User: A tryptophan stands out on a helix of my target, the family 562 protein from Pyrobaculum aerophilum. How does my 84-residue minibinder meet it?

Target: MKLLVILLGKCRTCGEEVEAVSKGDAKCPKCGGPVEFYGGKEVVKLLDCEIRDWERIAVLSPTAQQMVLQALESGTAPKELYPLLLKLKDAGALICT

Starting binder: SLEIMELLEARHILARMFKERRFKDVVQKVKETIKRYELEVSDELIRMLNAGNYGEKHINRIMQLAFSAINSKIAKLEYELAHQ

Predicted structure:
């Protein structure tokens, strides 16, 4: 699992909001037009992670637990969740490839 | 509320059952909890509960889907309490 920047862009042709991992991925998914990047956001990328200690998950607040479960389902998490995900990984509750 | 506390306890019971490798009990507890609390569940969870598969990877996916459904119900109940 790693912290990375997702590029935020807008299609010059149709105005569609676009996210990309690099400028080389930069075509509009709606119309195929060029994308102009205006910023980025930091996200955590999870690669084939699974929970191995459900007791440690069950003691989290409902909100924290939902964020962890959503992160596993989607494969991404907000950067604010990164310290918790690292703590779970270091404790062996979360296993990633 | 009492329902929220019971759902929190269900998560702990499921986690203990999983740790003890009581995988048939996990399946039965998840089914019981869905019915008792009228949880909104995915088609995937329904299929997996009925597959007759008790392998650890299969049950680990059930745990993930069940915890997600329980947490969604807790969030709905908390919202309803805030708007009584």
């Amino acid at each position: 699992m790693k912290l990375l920047v997702i590029l935020l862009g807008k299609c010059r042709t149709c105005g569609e909001e676009v996210e990309a991992v690099s400028k080389g991925d930069a075509k509009c998914p709606k119309c195929g037009g060029p994308v102009e990047f205006y910023g980025g956001k930091e996200v955590v990328k999870l690669l084939d992670c699974e929970i191995r200690d459900w007791e440690r998950i069950a003691v989290l607040s409902p909100t924290a637990q939902q964020m962890v479960l959503q992160a596993l389902e989607s494969g991404t998490a907000p950067k604010e969740l990164y310290p918790l995900l690292l703590k779970l990984k270091d404790a062996g509750a979360l296993i990633c490839t | 509320s009492l329902e929220i506390m019971e759902l929190l306890e269900a998560r702990h019971i499921l986690a203990r059952m999983f740790k003890e490798r009581r995988f048939k009990d996990v399946v039965q507890k998840v089914k019981e909890t869905i019915k008792r609390y009228e949880l909104e569940v995915s088609d995937e969870l329904i299929r997996m509960l009925n597959a007759g598969n008790y392998g650890e990877k299969h049950i680990n996916r059930i745990m993930q889907l069940a915890f997600s459904a329980i947490n969604s119900k807790i969030a709905k109940l908390e919202y309803e309490l805030a708007h009584q």

Advisor: All structures and effects on binding described here come from computational prediction, with no laboratory measurement behind them. That residue is target Trp54, and the binder surrounds it with Ala15 and Phe18 from helix 1 and Asn60, Met63, Gln64 and Phe67 from helix 4. Salt bridges join binder Lys19 to target Glu55 and binder Arg61 to target Glu73. Each step mutates the binder and is compared with the baseline, the best design so far.

User: What does p.Asn60His/p.Phe67Leu do in helix 4?

Advisor: The pair is predicted to be damaging. His60 keeps the hydrogen bond to the backbone of target Ile51 but loses the one to target Trp54. Phe67 lies against target Trp54, Ile57, Ala58 and Gln65, whereas leucine retains only Trp54. Either loss could matter, and new contacts with target Pro62 apparently do not compensate.

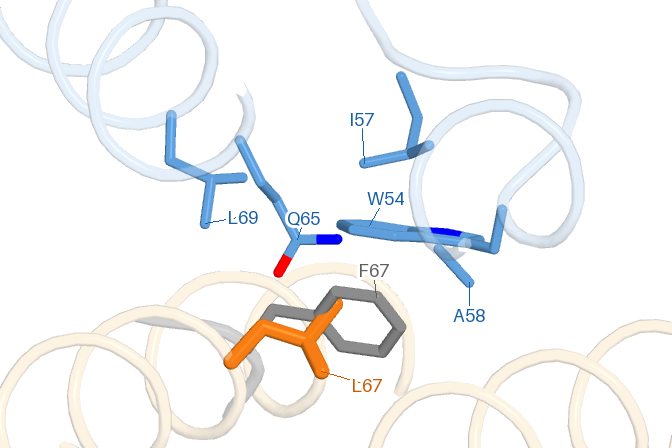
The p.Phe67Leu mutation, old side chain gray and new orange, with target Trp54, Ile57, Ala58, Gln65 and Leu69 in blue. In every panel, a dashed line is a polar contact in that particular model; the text counts only contacts that most of the models share.

User: And p.Lys76Leu, further along that helix?

Advisor: It is predicted to be tolerated, with no real change. Neither side chain makes a lasting target contact, which probably explains why removing the charge matters so little. A tie leaves the baseline as it is.

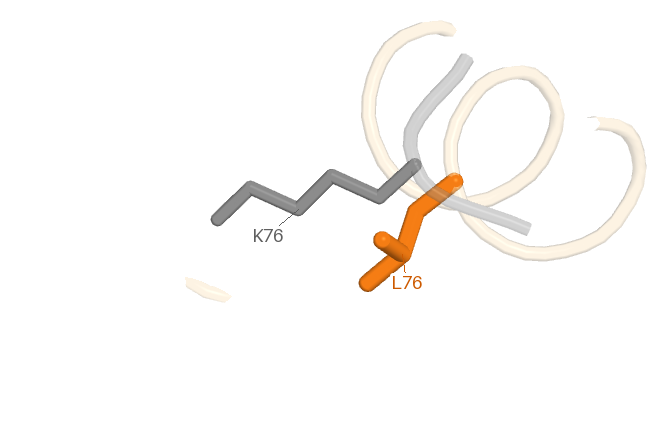
The p.Lys76Leu mutation, with no target residue near enough to draw.

User: What about p.His12Ala/p.Ser72Lys?

Advisor: This step is predicted to be neutral. In helix 1, alanine gives up the histidine's packing against target Ala58 and Val59, suggesting that contact is dispensable here. Binder position 72, in helix 4, has no steady partner before or after.

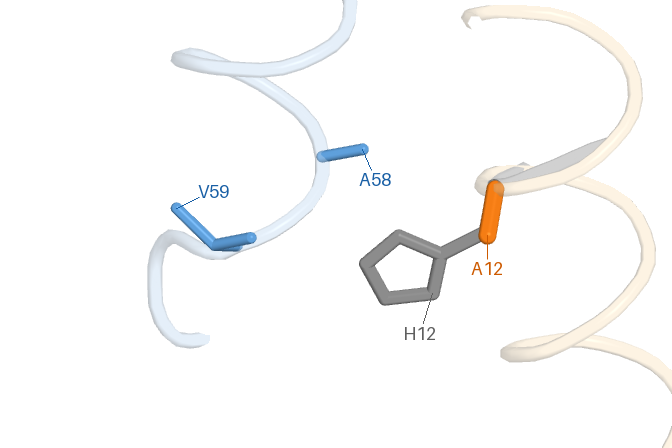
The p.His12Ala mutation beside target Ala58 and Val59.

User: How does p.Phe18Val fare?

Advisor: Valine is predicted to be tolerated, without gain. It only grazes target Trp54, where phenylalanine rests against the ring, and binder Asn60 loses its bond to the target Ile51 backbone. The contacts do not explain why these losses cost so little.

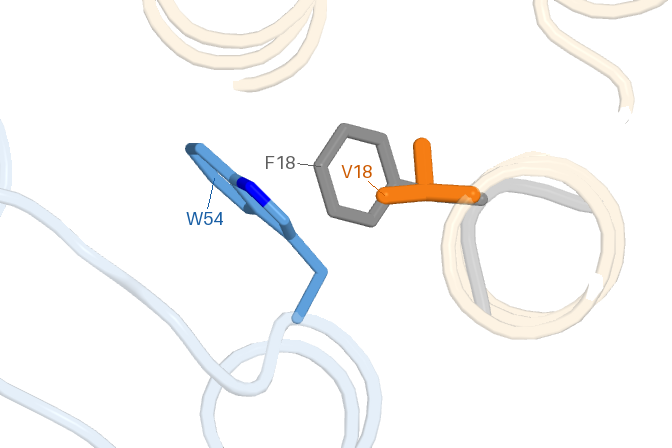
The p.Phe18Val mutation beside target Trp54.

User: What happens with p.His58Phe?

Advisor: The prediction is essentially unchanged. This helix 4 position has no persistent contact with the target as either residue, so the more hydrophobic ring presumably has nothing to engage.

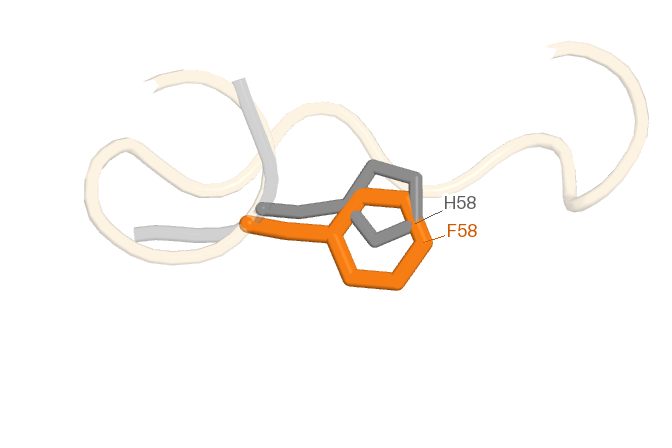
The p.His58Phe mutation, with no target residue within drawing range.

User: And p.Ala15Ser/p.Phe18Leu, both in helix 1?

Advisor: Together they are predicted to be severely damaging, leaving no reliable bound arrangement. In the baseline, Ala15 nestles against target Trp54 and Glu55, and Phe18 also meets that tryptophan. Since valine is tolerated at binder position 18, a polar hydroxyl at position 15 is the likelier cause, although serine is never examined alone.

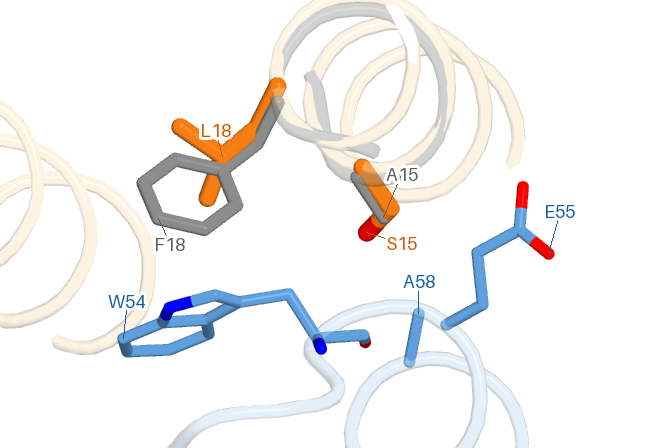
The p.Ala15Ser/p.Phe18Leu mutations with target Trp54, Glu55 and Ala58.

User: What of p.Leu8Tyr/p.Lys19Ile, on the same helix?

Advisor: That combination is predicted to be damaging. Tyr8 leans on target Pro62, which leucine only brushes, while Ile19 replaces a salt bridge to target Glu55 with simple packing. New salt bridges link binder Arg16 to target Glu55 and binder Lys57 to target Glu50, but binder Asn60 loses its hydrogen bond to target Trp54. The lost interactions may outweigh the added ones.

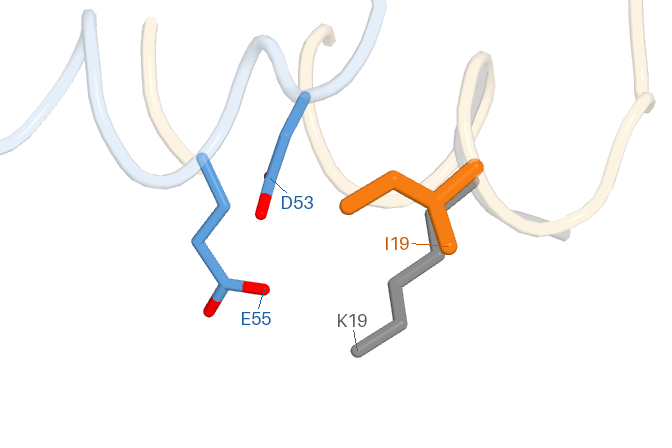
The p.Lys19Ile mutation near target Asp53 and Glu55.

User: How about p.His12Ile/p.Arg61Asn?

Advisor: The predicted effect is damaging. Ile12 scarcely reaches target Ala58 and no longer meets Val59. Short, neutral Asn61 cannot keep the salt bridge to target Glu73, and binder Gln64 loses its hydrogen bond to that glutamate too. Given the earlier tolerance of alanine at binder position 12, releasing the glutamate seems the more plausible cause.

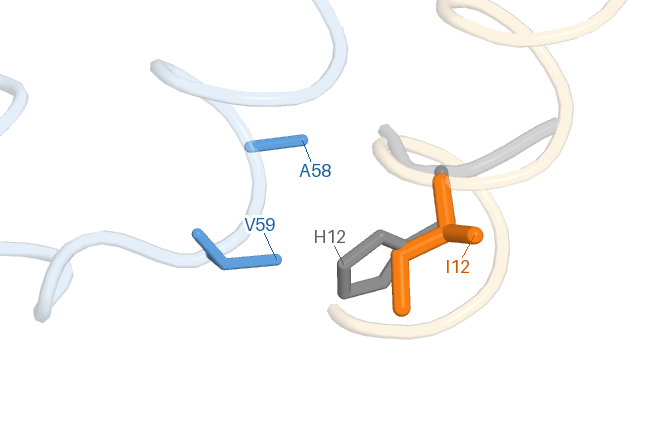
The p.His12Ile mutation beside target Ala58 and Val59.

User: What does p.Phe18Trp/p.Phe67Ser give?

Advisor: This pair is predicted to be advantageous and becomes the baseline. The larger ring of Trp18 extends from target Trp54 to Arg52 and Asp53, while Ser67 gives up the phenylalanine's broad packing and only skims the target. Binder Leu8 and Asn71 now meet target Pro62, and binder Ser68 gains a backbone hydrogen bond with target Gln66. Binder Lys19 loses its salt bridge, Asn60 its bond to target Ile51, and Arg11 its packing on target Gln65. Redistributing bulk may let the helices settle differently, but neither mutation can be credited alone.

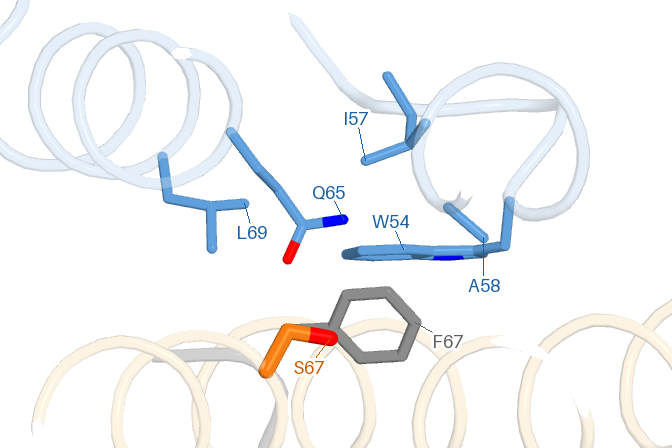
The p.Phe67Ser mutation with target Trp54, Ile57, Ala58, Gln65 and Leu69.

User: On that baseline, what does p.Leu8Tyr do by itself?

Advisor: Alone, it is predicted to be damaging. Both leucine and tyrosine rest on target Pro62, so the contacts offer no clear reason. A larger, hydroxyl-bearing ring may simply fit less well there.

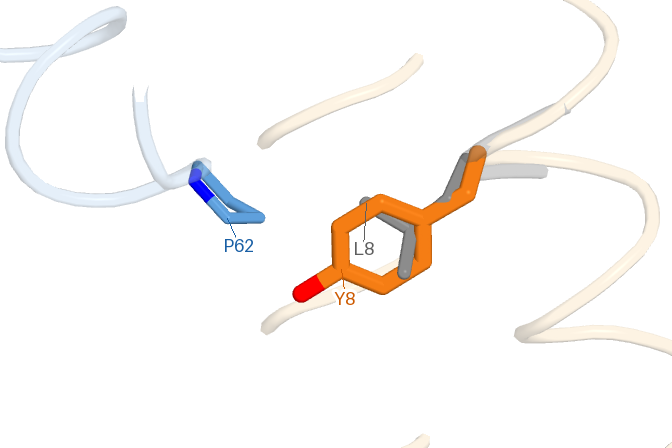
The p.Leu8Tyr mutation beside target Pro62.

User: And p.Ser67Arg?

Advisor: Arginine is predicted to be highly damaging. Serine lightly touches target Trp54, Gln65, Gln66 and Leu69, but with arginine the binder cannot be placed with confidence. Phenylalanine occupies this position in the starting design, so size alone is an incomplete explanation; burying a charge near hydrophobic residues may be the difficulty.

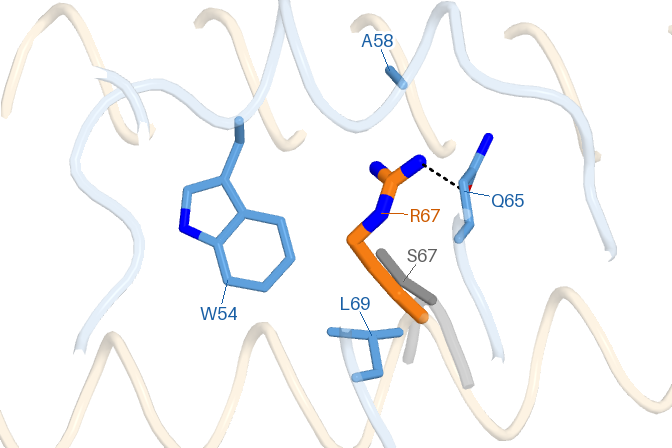
The p.Ser67Arg mutation with target Trp54, Ala58, Gln65 and Leu69.

User: What follows from p.Gln64Asn?

Advisor: A strongly damaging effect is predicted. Asn64 still lies against target Trp54 but loses the hydrogen bond to target Glu73, and binder Ser68 and Ser72 lose their bonds to target Gln66. Asparagine offers the same amide on a chain one carbon shorter, which suggests that reach is crucial.

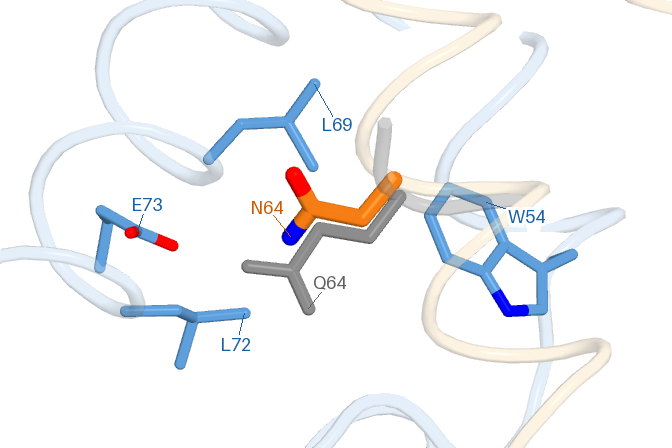
The p.Gln64Asn mutation with target Trp54, Leu69, Leu72 and Glu73.

User: How does p.Arg11Asn fare in helix 1?

Advisor: It is predicted to be advantageous and is carried into the baseline. Arginine hydrogen-bonds to the backbone of target Ala58 and Leu60, whereas asparagine only brushes target Ala58 and Gln65. Elsewhere, binder Asn60 regains its bond to target Ile51, binder Gln64 meets target Leu72, and binder Asn71 packs against target Gln65. Some contacts with target Asp53, Glu55 and Gln66 disappear. The shorter side chain may let helix 4 seat better, at the price of its own bonds.

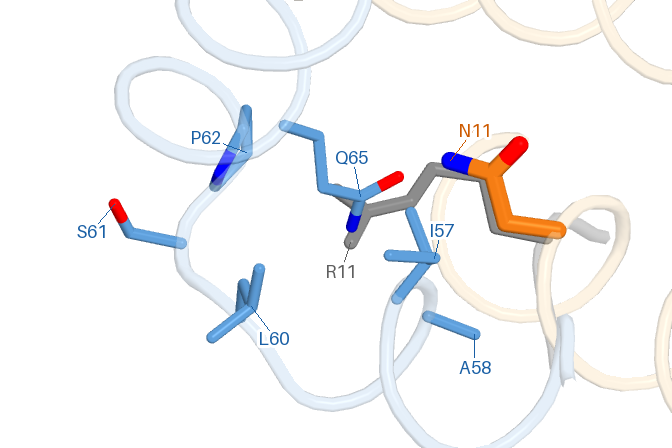
The p.Arg11Asn mutation near target Ala58, Leu60, Pro62 and Gln65.

User: What about p.Gln64Val/p.Ile74Met, in helix 4?

Advisor: These mutations are predicted to be damaging. Val64 keeps contact with target Trp54 but loses Leu72 and cannot hydrogen-bond to Glu73, while binder Asn60 loses its bond to the target tryptophan. Met74 rests on target Pro62 as isoleucine does, so valine is the more likely cause.

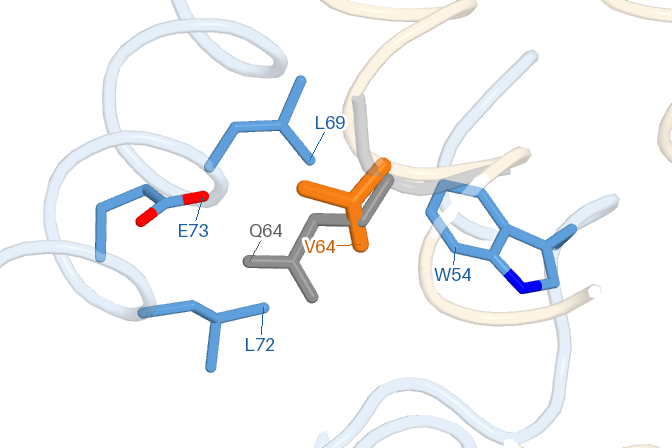
The p.Gln64Val mutation with target Trp54, Leu69, Leu72 and Glu73.

User: And p.His12Phe/p.Asn60Ile?

Advisor: The step is predicted to be severely damaging, and no trustworthy complex emerges. Isoleucine lacks the amide with which Asn60 bonds to target Trp54 and the Ile51 backbone. That is a plausible cause, although phenylalanine might also crowd target Ala58 and Val59, where binder His12 sits.

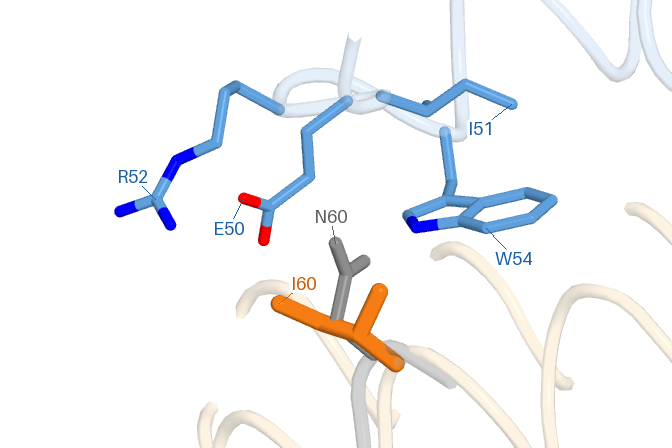
The p.Asn60Ile mutation with target Glu50, Ile51, Arg52 and Trp54.

User: What does p.Gln64Asn/p.Ser68Asp do?

Advisor: It too is predicted to be highly damaging, with no dependable placement of the binder. Shortening Gln64, which reaches target Trp54, Leu72 and Glu73, is already costly alone on the previous baseline. Asp68 adds a charge where serine grazes target Gln66 and Leu69, but its share cannot be separated.

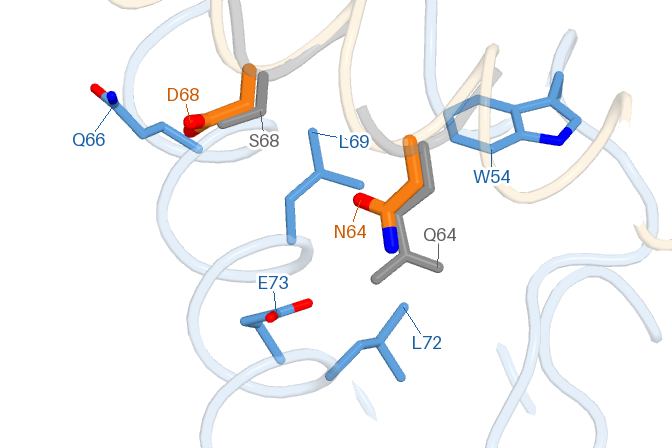
The p.Gln64Asn/p.Ser68Asp mutations with target Trp54, Gln66, Leu69, Leu72 and Glu73.

User: How about p.Ser72Gly?

Advisor: Glycine is predicted to be tolerated but no better, so the baseline stays. The serine's hydrogen bond to target Gln66 gives way to a faint touch, perhaps offset by binder Asn71 now packing against that glutamine.

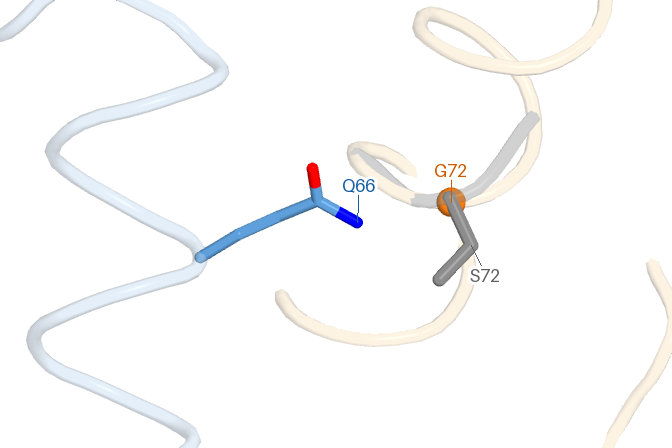
The p.Ser72Gly mutation beside target Gln66.

User: Which design comes out best overall?

Advisor: The one carrying p.Arg11Asn/p.Phe18Trp/p.Phe67Ser, which is predicted to be far better than the start and has a confidently modelled interface.

Its sequence: SLEIMELLEANHILARMWKERRFKDVVQKVKETIKRYELEVSDELIRMLNAGNYGEKHINRIMQLASSAINSKIAKLEYELAHQ

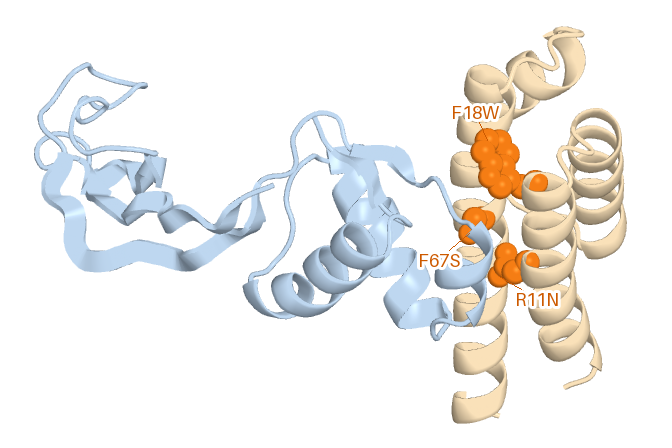
The whole final complex, target pale blue and binder pale orange, with side chains changed from the start as orange spheres.

User: So what does this target want from a binder?

Advisor: The predictions favor enclosing target Trp54 with a small nonpolar Ala15, the hydrophobic Met63 and well-placed amides on the binder. Binder Asn60 bonds to that tryptophan and the target Ile51 backbone. Binder Gln64 has the length to reach target Glu73, which also pairs with the positive charge of binder Arg61. Further along, binder Leu8 and Ile74 supply aliphatic packing against target Pro62, and binder Asn71 bonds to target Gln65.

On the binder, they also favor a large aromatic Trp18 combined with a small Ser67, and asparagine over arginine at position 11, while positions 58, 72 and 76 show some latitude. They disfavor shortening Gln64, arginine at 67 and tyrosine at 8. Less certainly, because the evidence comes from paired mutations, they disfavor serine at 15 and replacing Asn60 or Arg61.